Client: Which surface of my target, a bacterial ferritin-like diiron domain-containing protein, does this 63-residue minibinder cover?
Target: MKRKGAQIVDIKIDELIRDLNSALAAEALAAYRYKLLSKMASGINSEPIAKIFEEMSDHEWKHVSSFMERILQLEGTPITNTSDWPKYSYSTYKEPPKDPSDLEKMIRDSIEDERAAIEFYNNLYKKTQHTDPVTALMVQEILADEVEDEDKLLRLLGE
Starting binder: MKTKREAFEEMAESLARNMEASTDAEEREFLLWFIGHFADESPAIAARYEELKRGYDEWLRRQ

Predicted starting complex, target first:
Amino acid sequence: MKRKGAQIVDIKIDELIRDLNSALAAEALAAYRYKLLSKMASGINSEPIAKIFEEMSDHEWKHVSSFMERILQLEGTPITNTSDWPKYSYSTYKEPPKDPSDLEKMIRDSIEDERAAIEFYNNLYKKTQHTDPVTALMVQEILADEVEDEDKLLRLLGE
Amino acid sequence: MKTKREAFEEMAESLARNMEASTDAEEREFLLWFIGHFADESPAIAARYEELKRGYDEWLRRQ
């Protein structure tokens, strides 16, 4: 290991890189899925909902970039083969609803995904807060984004 | 050790393979549009996107 910034990390580096790649894969699937939902959404109220999904996709893609950067800083290898996304992701990819006008199901499925992300990042923060403060800081910022996204989706449902 | 740019280039190429393997025009168009989202990560991806777009237009004419 050549980088001082990687040498100071006080956690099993292979285990951390595995968790970061699992997050990268889940974020990439979410970005892909939200883009697909933004294109599929149809019906009388679909335009504002499609716009929200597009914005969420853009945010998830920024998270992919953050995880990729951190893995490289730790001298790891980020996942780049899209067939590996479902294999390494901490969450299961949900197919979009067959009915593209079922906006409520799109939103509720997405809330489930945001909640899985909140749980994963809360756990990753606890693992890193005393062992890798650089990763912990990044994870705090991403966790806050996921909490904001869950709140936004719940407000769409009036909840 | 690869760079962030190289990692995104590999990911874009992985999506391009999925696009070129698809027989569904809507899926191909979606994947092309999604790959275009990466163009800011690398000049090579921007160039690849334009190549894929031309290939998609050719593929459509043969359908």

Consultant: Two binder helices lie across a mostly helical face, including the target's Y32, K35, K39, W61 and M68, and reach the loop around T80. All structures and outcomes here are computed predictions, untested by experiment.

Client: Predict what W33E in the binder does to target engagement.

Consultant: Probably stronger engagement. In the second helix, W33 rests against the target's K35 and K39, whereas E33 forms a salt bridge with K39. An acid seems to suit these lysines better than a ring. This variant becomes the parent sequence.

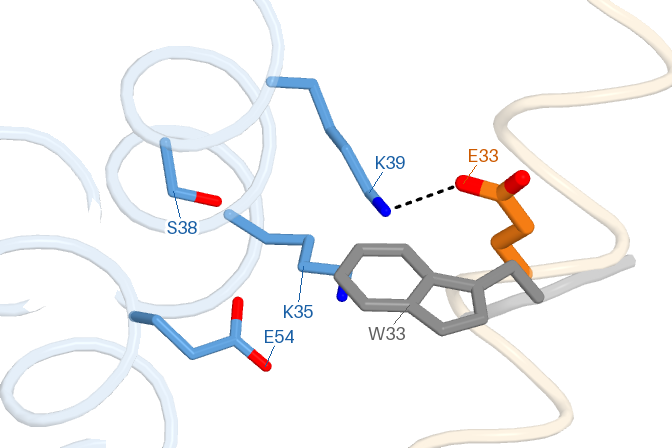
W33E near target K35 and K39, with the old side chain gray, the new one orange and target residues blue. Throughout, dashed lines are the polar contacts of just the one model drawn; the text counts only contacts that most of the models share.

Client: Suppose M1E+F38V were present. Would the binder be poorer?

Consultant: No, it is predicted to be about as good. The binder's N-terminal residue loses its touch on target E75, while V38 meets target W61 as F38 does. Neither original side chain looks essential. The parent sequence stays.

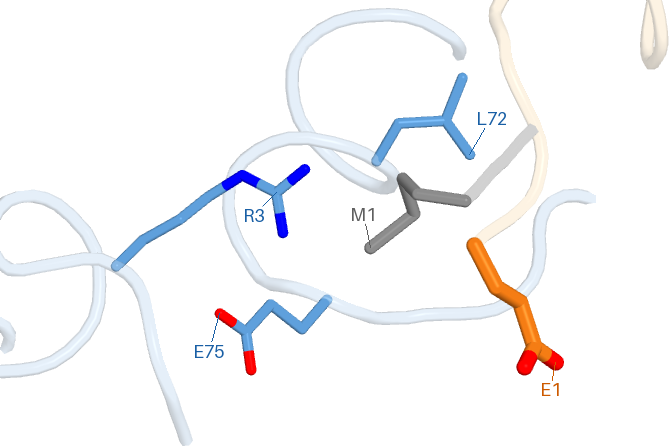
M1E with target L72 and E75.

Client: Should K4E+A7G bind worse than the parent sequence?

Consultant: Yes, worse in the prediction. In the first helix, K4 pairs with target E69; E4 keeps the hydrogen bond to S65 but puts like charges together. G7 largely gives up alanine's contact with target M68, and glycine tends to loosen helices. Either could be responsible.

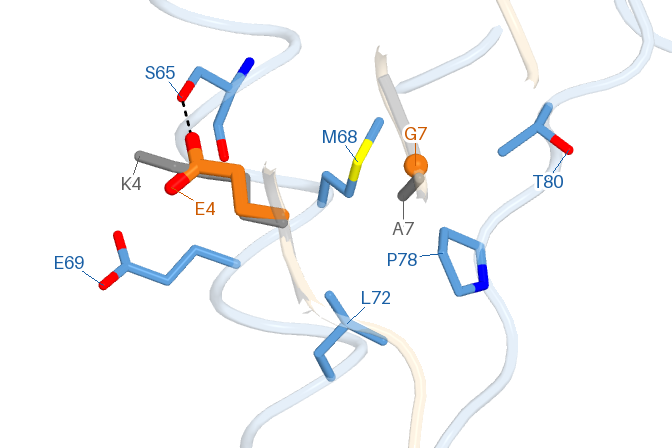
K4E+A7G with target S65, M68 and E69.

Client: What does M11N do to engagement?

Consultant: Probably much weaker engagement. M11 lies among the target's W61, T80 and W85, and with asparagine the binder has no reliable placement. A short polar amide is presumably a poor filling for this largely hydrophobic site.

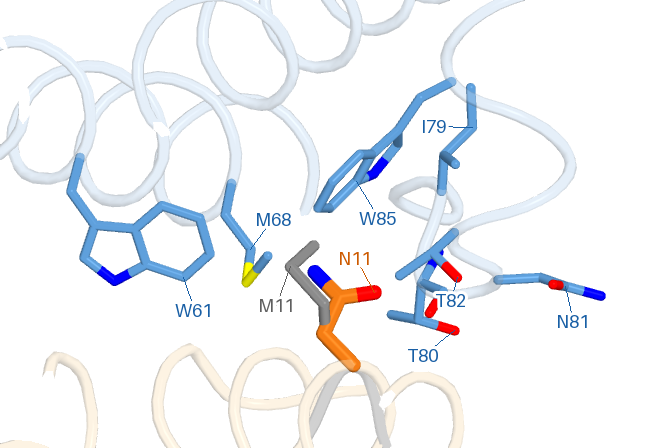
M11N laid onto the earlier design's pose, with target W61, T80 and W85.

Client: With L15Y+F30Y, would the binder be poorer?

Consultant: Yes, far poorer by prediction. L15 touches target T82, and F30 sits against Y32, K35 and L36. The variant's position is uncertain, so new contacts cannot be read. Crowding by either tyrosine is plausible.

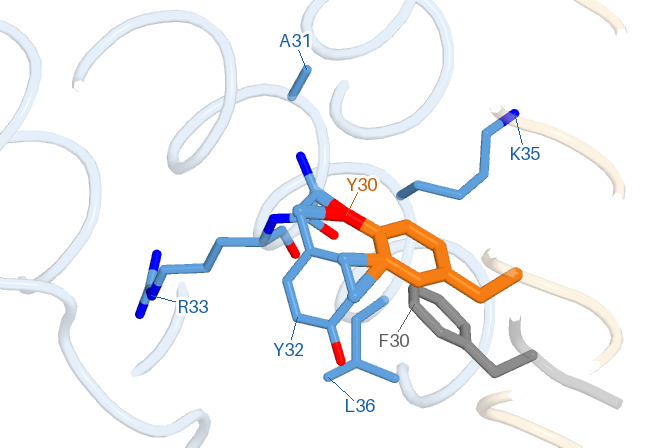
F30Y with target Y32, K35 and L36.

Client: Is E10Q+S14A+H37R likely to fall below the parent sequence?

Consultant: Yes, it is expected to bind worse. Q10 loses the hydrogen bond to target T80, and A14 those to N81 and T82. R37 gains a salt bridge with target D58 and contact with W61, but brings positive charge near K35, which histidine simply touches. The costs apparently outweigh the gains, though they cannot be separated.

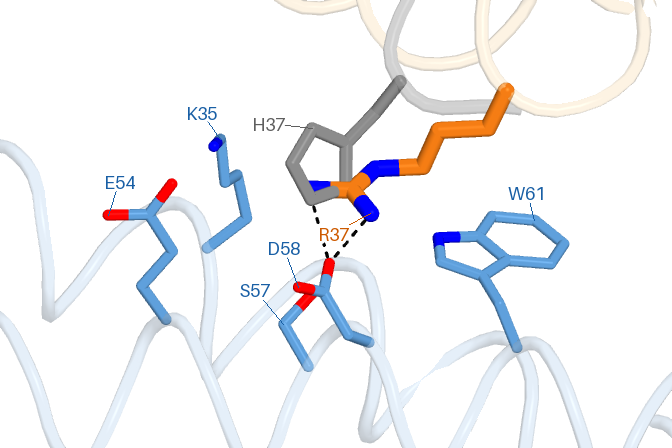
H37R with target K35, D58 and W61.

Client: What is your prediction for A7I+E33W+E41W?

Consultant: Probably far weaker engagement, with no dependable docking. A7 adjoins target M68 and E41 only skims S65, so both places receive much more bulk. Restoring W33 also removes the acid paired with target K39, undoing an earlier gain, but the other substitutions may contribute too.

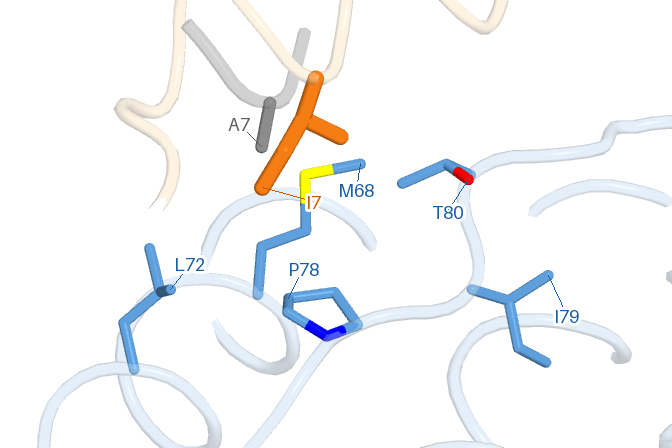
A7I with target M68, L72 and T80.

Client: Suppose we had M11L+F30V. A poorer binder?

Consultant: No, a far better one in the prediction. L11 keeps the target's W61 and T80 and trades W85 for M68. V30 keeps Y32, K35 and L36 and adds K39. Elsewhere, binder L15 reaches W61 and E29 forms a salt bridge with K39, although hydrogen bonds to target S65 and N81 and the contact between A7 and M68 are lost. The compact side chains may let the helices settle better, but the credit belongs to the pair. This is the new parent sequence.

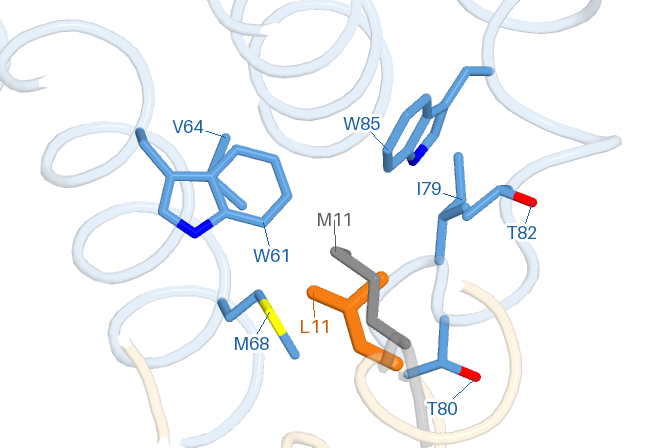
M11L with target W61, M68, T80 and W85.

Client: Should K4P bind worse than that parent sequence?

Consultant: No, the prediction is about the same. The salt bridge to target E69 gives way to proline contact with L72, so it appears dispensable. Proline is often tolerated near the start of a helix. K4 stays.

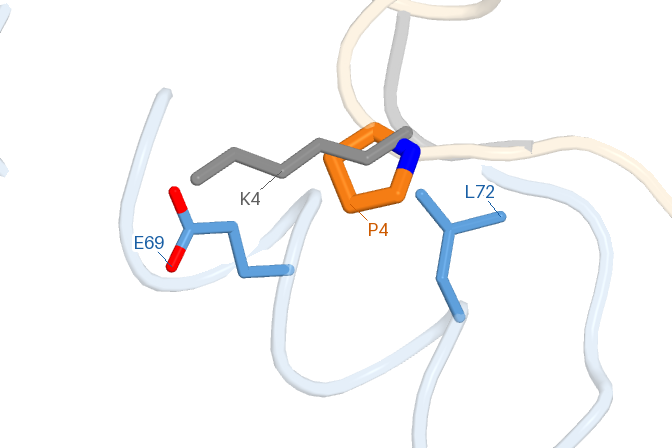
K4P with target E69 and L72.

Client: How would L15F+F34R affect engagement?

Consultant: Probably much weaker engagement. L15 contacts the target's W61 and T82, while F34 nestles among A31, Y32, K35 and W61. The variant finds no convincing pose. Arginine would bring charge into a hydrophobic site beside a lysine, though F15 could also be responsible.

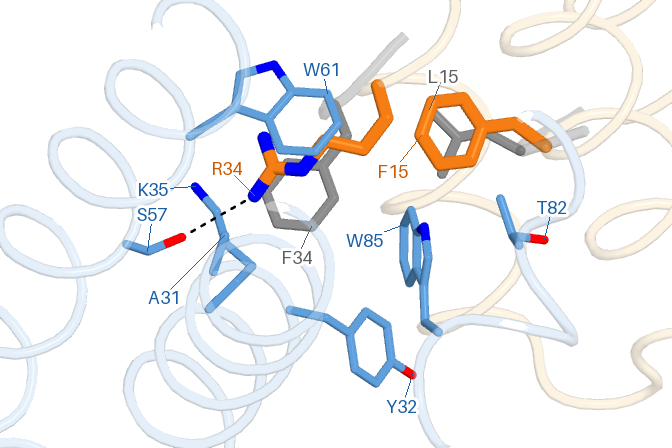
L15F+F34R with target Y32, K35, W61 and T82.

Client: Would V30E+F34V make a poorer binder?

Consultant: Yes, it is modelled as far poorer. E30 loses contact with target K39 and forms no salt bridge despite the nearby lysines. V34 retains only W61, which binder L11 and L15 no longer reach. The hydrophobic center seems underfilled, and the acid may add a cost.

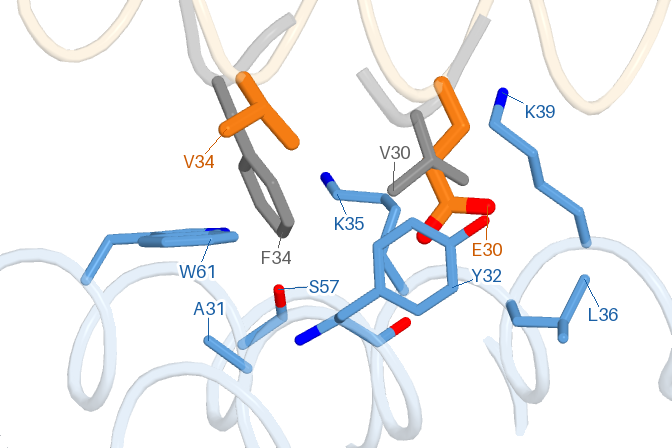
V30E+F34V with target Y32, K35, K39 and W61.

Client: Should L15F alone do worse than the parent sequence?

Consultant: Yes, far worse in predicted binding. F15 keeps the target's W61 and T82 and adds W85, but binder L11 shifts from W61 to W85, and E10 no longer rests against T80. The ring seems to displace its neighbors, which could also account for the L15F+F34R result.

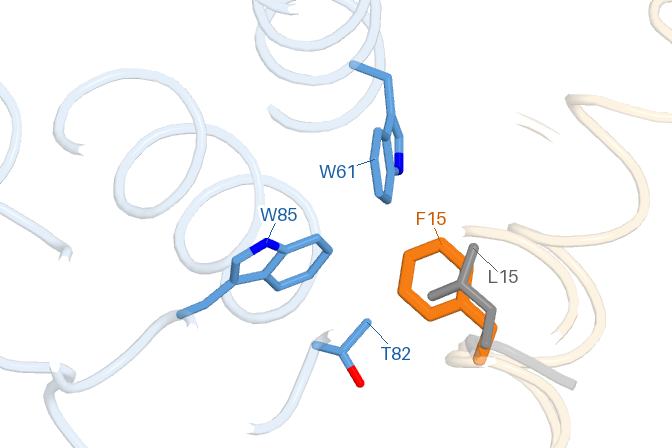
L15F with target W61, T82 and W85.

Client: Predict the effect of L15K.

Consultant: Probably far weaker engagement, and the binder's placement becomes unreliable. Leucine's site against target W61 and T82 is presumably too sheltered from water for an unpaired charge.

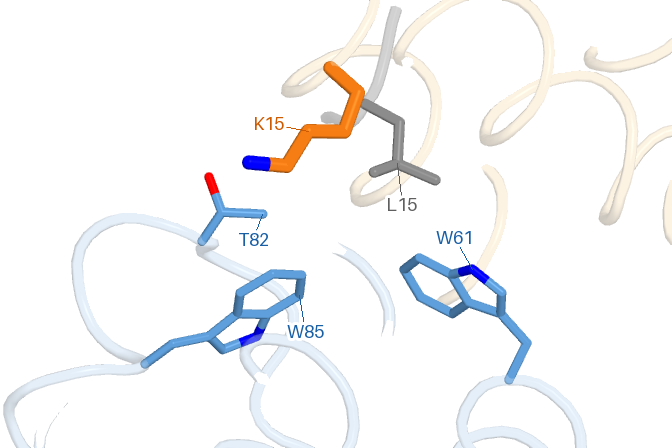
L15K with target W61, T82 and W85.

Client: Suppose L11I were present. Would binding suffer?

Consultant: Yes, it is predicted to weaken. I11 keeps the target's M68 and T80 but misses W61, and new contacts from binder A7 and S14 do not compensate. The two residues are isomers, so branching next to the backbone probably fits less well here.

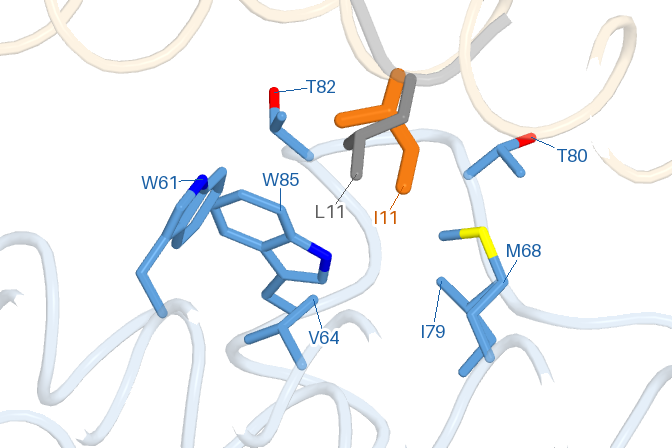
L11I with target W61, M68 and T80.

Client: Should K4R+E26I+H37D bind worse than the parent sequence?

Consultant: No, it is expected to bind better. R4 preserves the salt bridge with target E69, I26 lies against K39 where glutamate only brushes it, and D37 touches W61 as histidine does. Added nonpolar contact, or an acid near target K35, may help, but no substitution is isolated. L11 loses W61 here too, so that loss alone cannot explain L11I. This becomes the parent sequence.

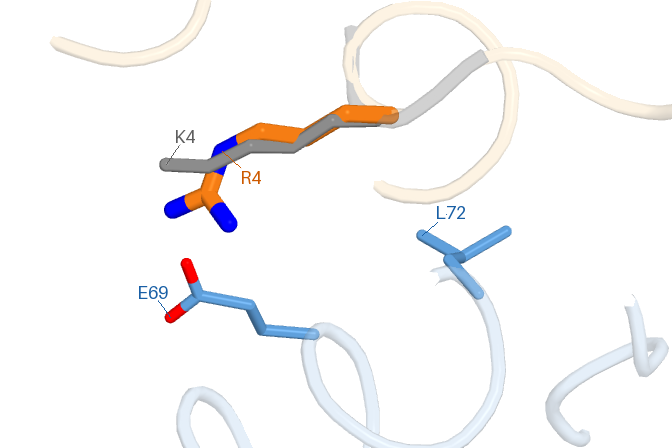
K4R with target E69 and L72.

Client: What would A7V+E27I+F38L do to engagement?

Consultant: Probably no change. V7 makes fuller contact with the target's M68, L72, P78 and T80, I27 remains peripheral to Y32 and L36, and L38 keeps W61. The extra contact brings no evident gain, and the parent sequence stands.

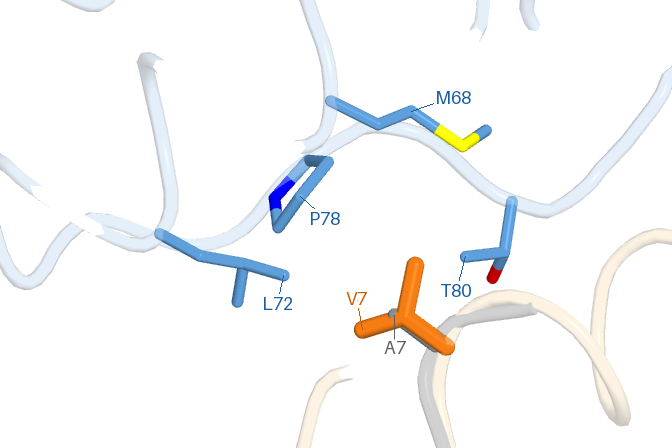
A7V with target M68, L72, P78 and T80.

Client: With L31F, would the binder be poorer?

Consultant: No, about as good in the model. Either side chain leans on target Y32, and binder L15 now also touches W85. There seems to be room for a ring but no reward, so L31 stays.

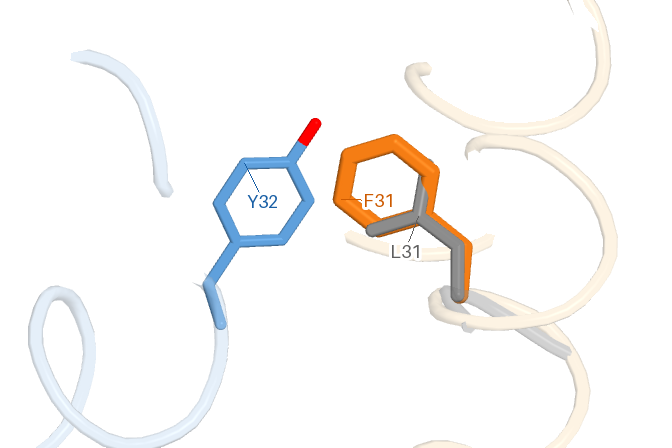
L31F with target Y32.

Client: Is F8L+R17Q+E29M likely to be worse than the parent sequence?

Consultant: No, predicted binding is about the same. L8 keeps target M68 but loses S65, and position 17 has no lasting contact either way. M29 still lies along target K39 without the salt bridge, perhaps because binder E33 already supplies an acid there. None is carried forward.

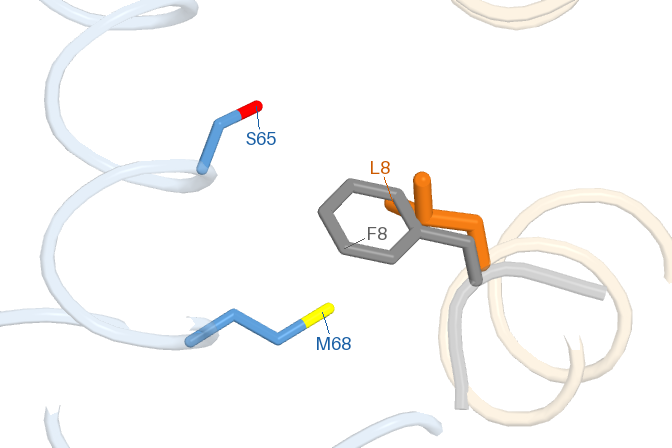
F8L with target S65 and M68.

Client: Predict the consequence of R4A+L15Q+V30I.

Consultant: Probably no change in engagement. A4 gives up the salt bridge to target E69, Q15 keeps W61 but loses T82, and I30 matches valine's contacts. Binder F8, L11 and F38 gain contacts that may offset the losses. In this combination, position 15 accepts a neutral polar side chain. The parent sequence is retained.

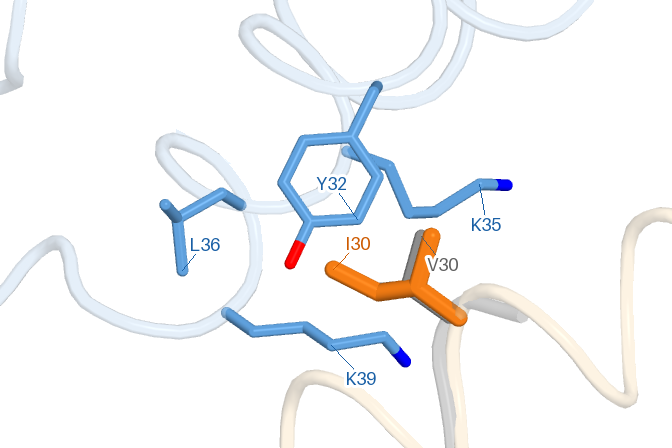
V30I with target Y32, K35, L36 and K39.

Client: Which design is best overall?

Consultant: The one carrying K4R+M11L+E26I+F30V+W33E+H37D. Its interface is confidently modelled, and it is predicted to bind far better than the starting design.
Final binder: MKTRREAFEELAESLARNMEASTDAIEREVLLEFIGDFADESPAIAARYEELKRGYDEWLRRQ

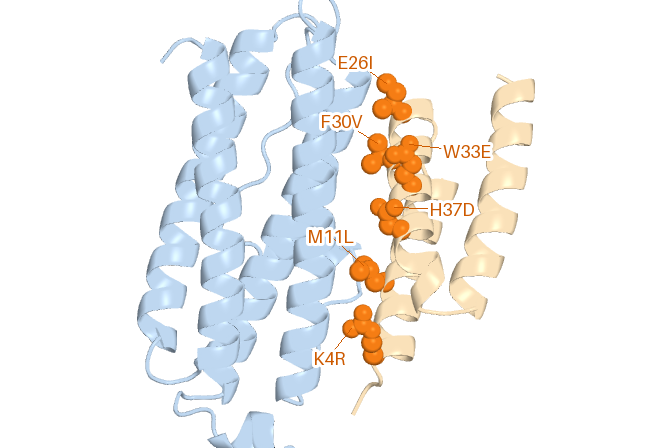
The final complex, target pale blue and binder pale orange, with side chains that differ from the start as orange spheres.

Client: What does this target want from a binder?

Consultant: The predictions favor a closely fitted hydrophobic center over the target's Y32, W61 and M68: leucine at binder position 11, leucine at 15, valine or isoleucine at 30, and phenylalanine at 34. Around it, they favor an acid at 33 facing target K35 and K39, and retain E10, S14 and N18 for hydrogen bonds to target T80 and T82. R4, I26 and D37 help as a group, while positions 8, 31 and 38 tolerate other hydrophobic residues.

They disfavor asparagine or isoleucine at 11, and an aromatic ring or lysine at 15. On the weaker evidence of combined substitutions, they also argue against shrinking or charging 34, placing an acid at 30, and putting like charges beside the target's E69 or K35.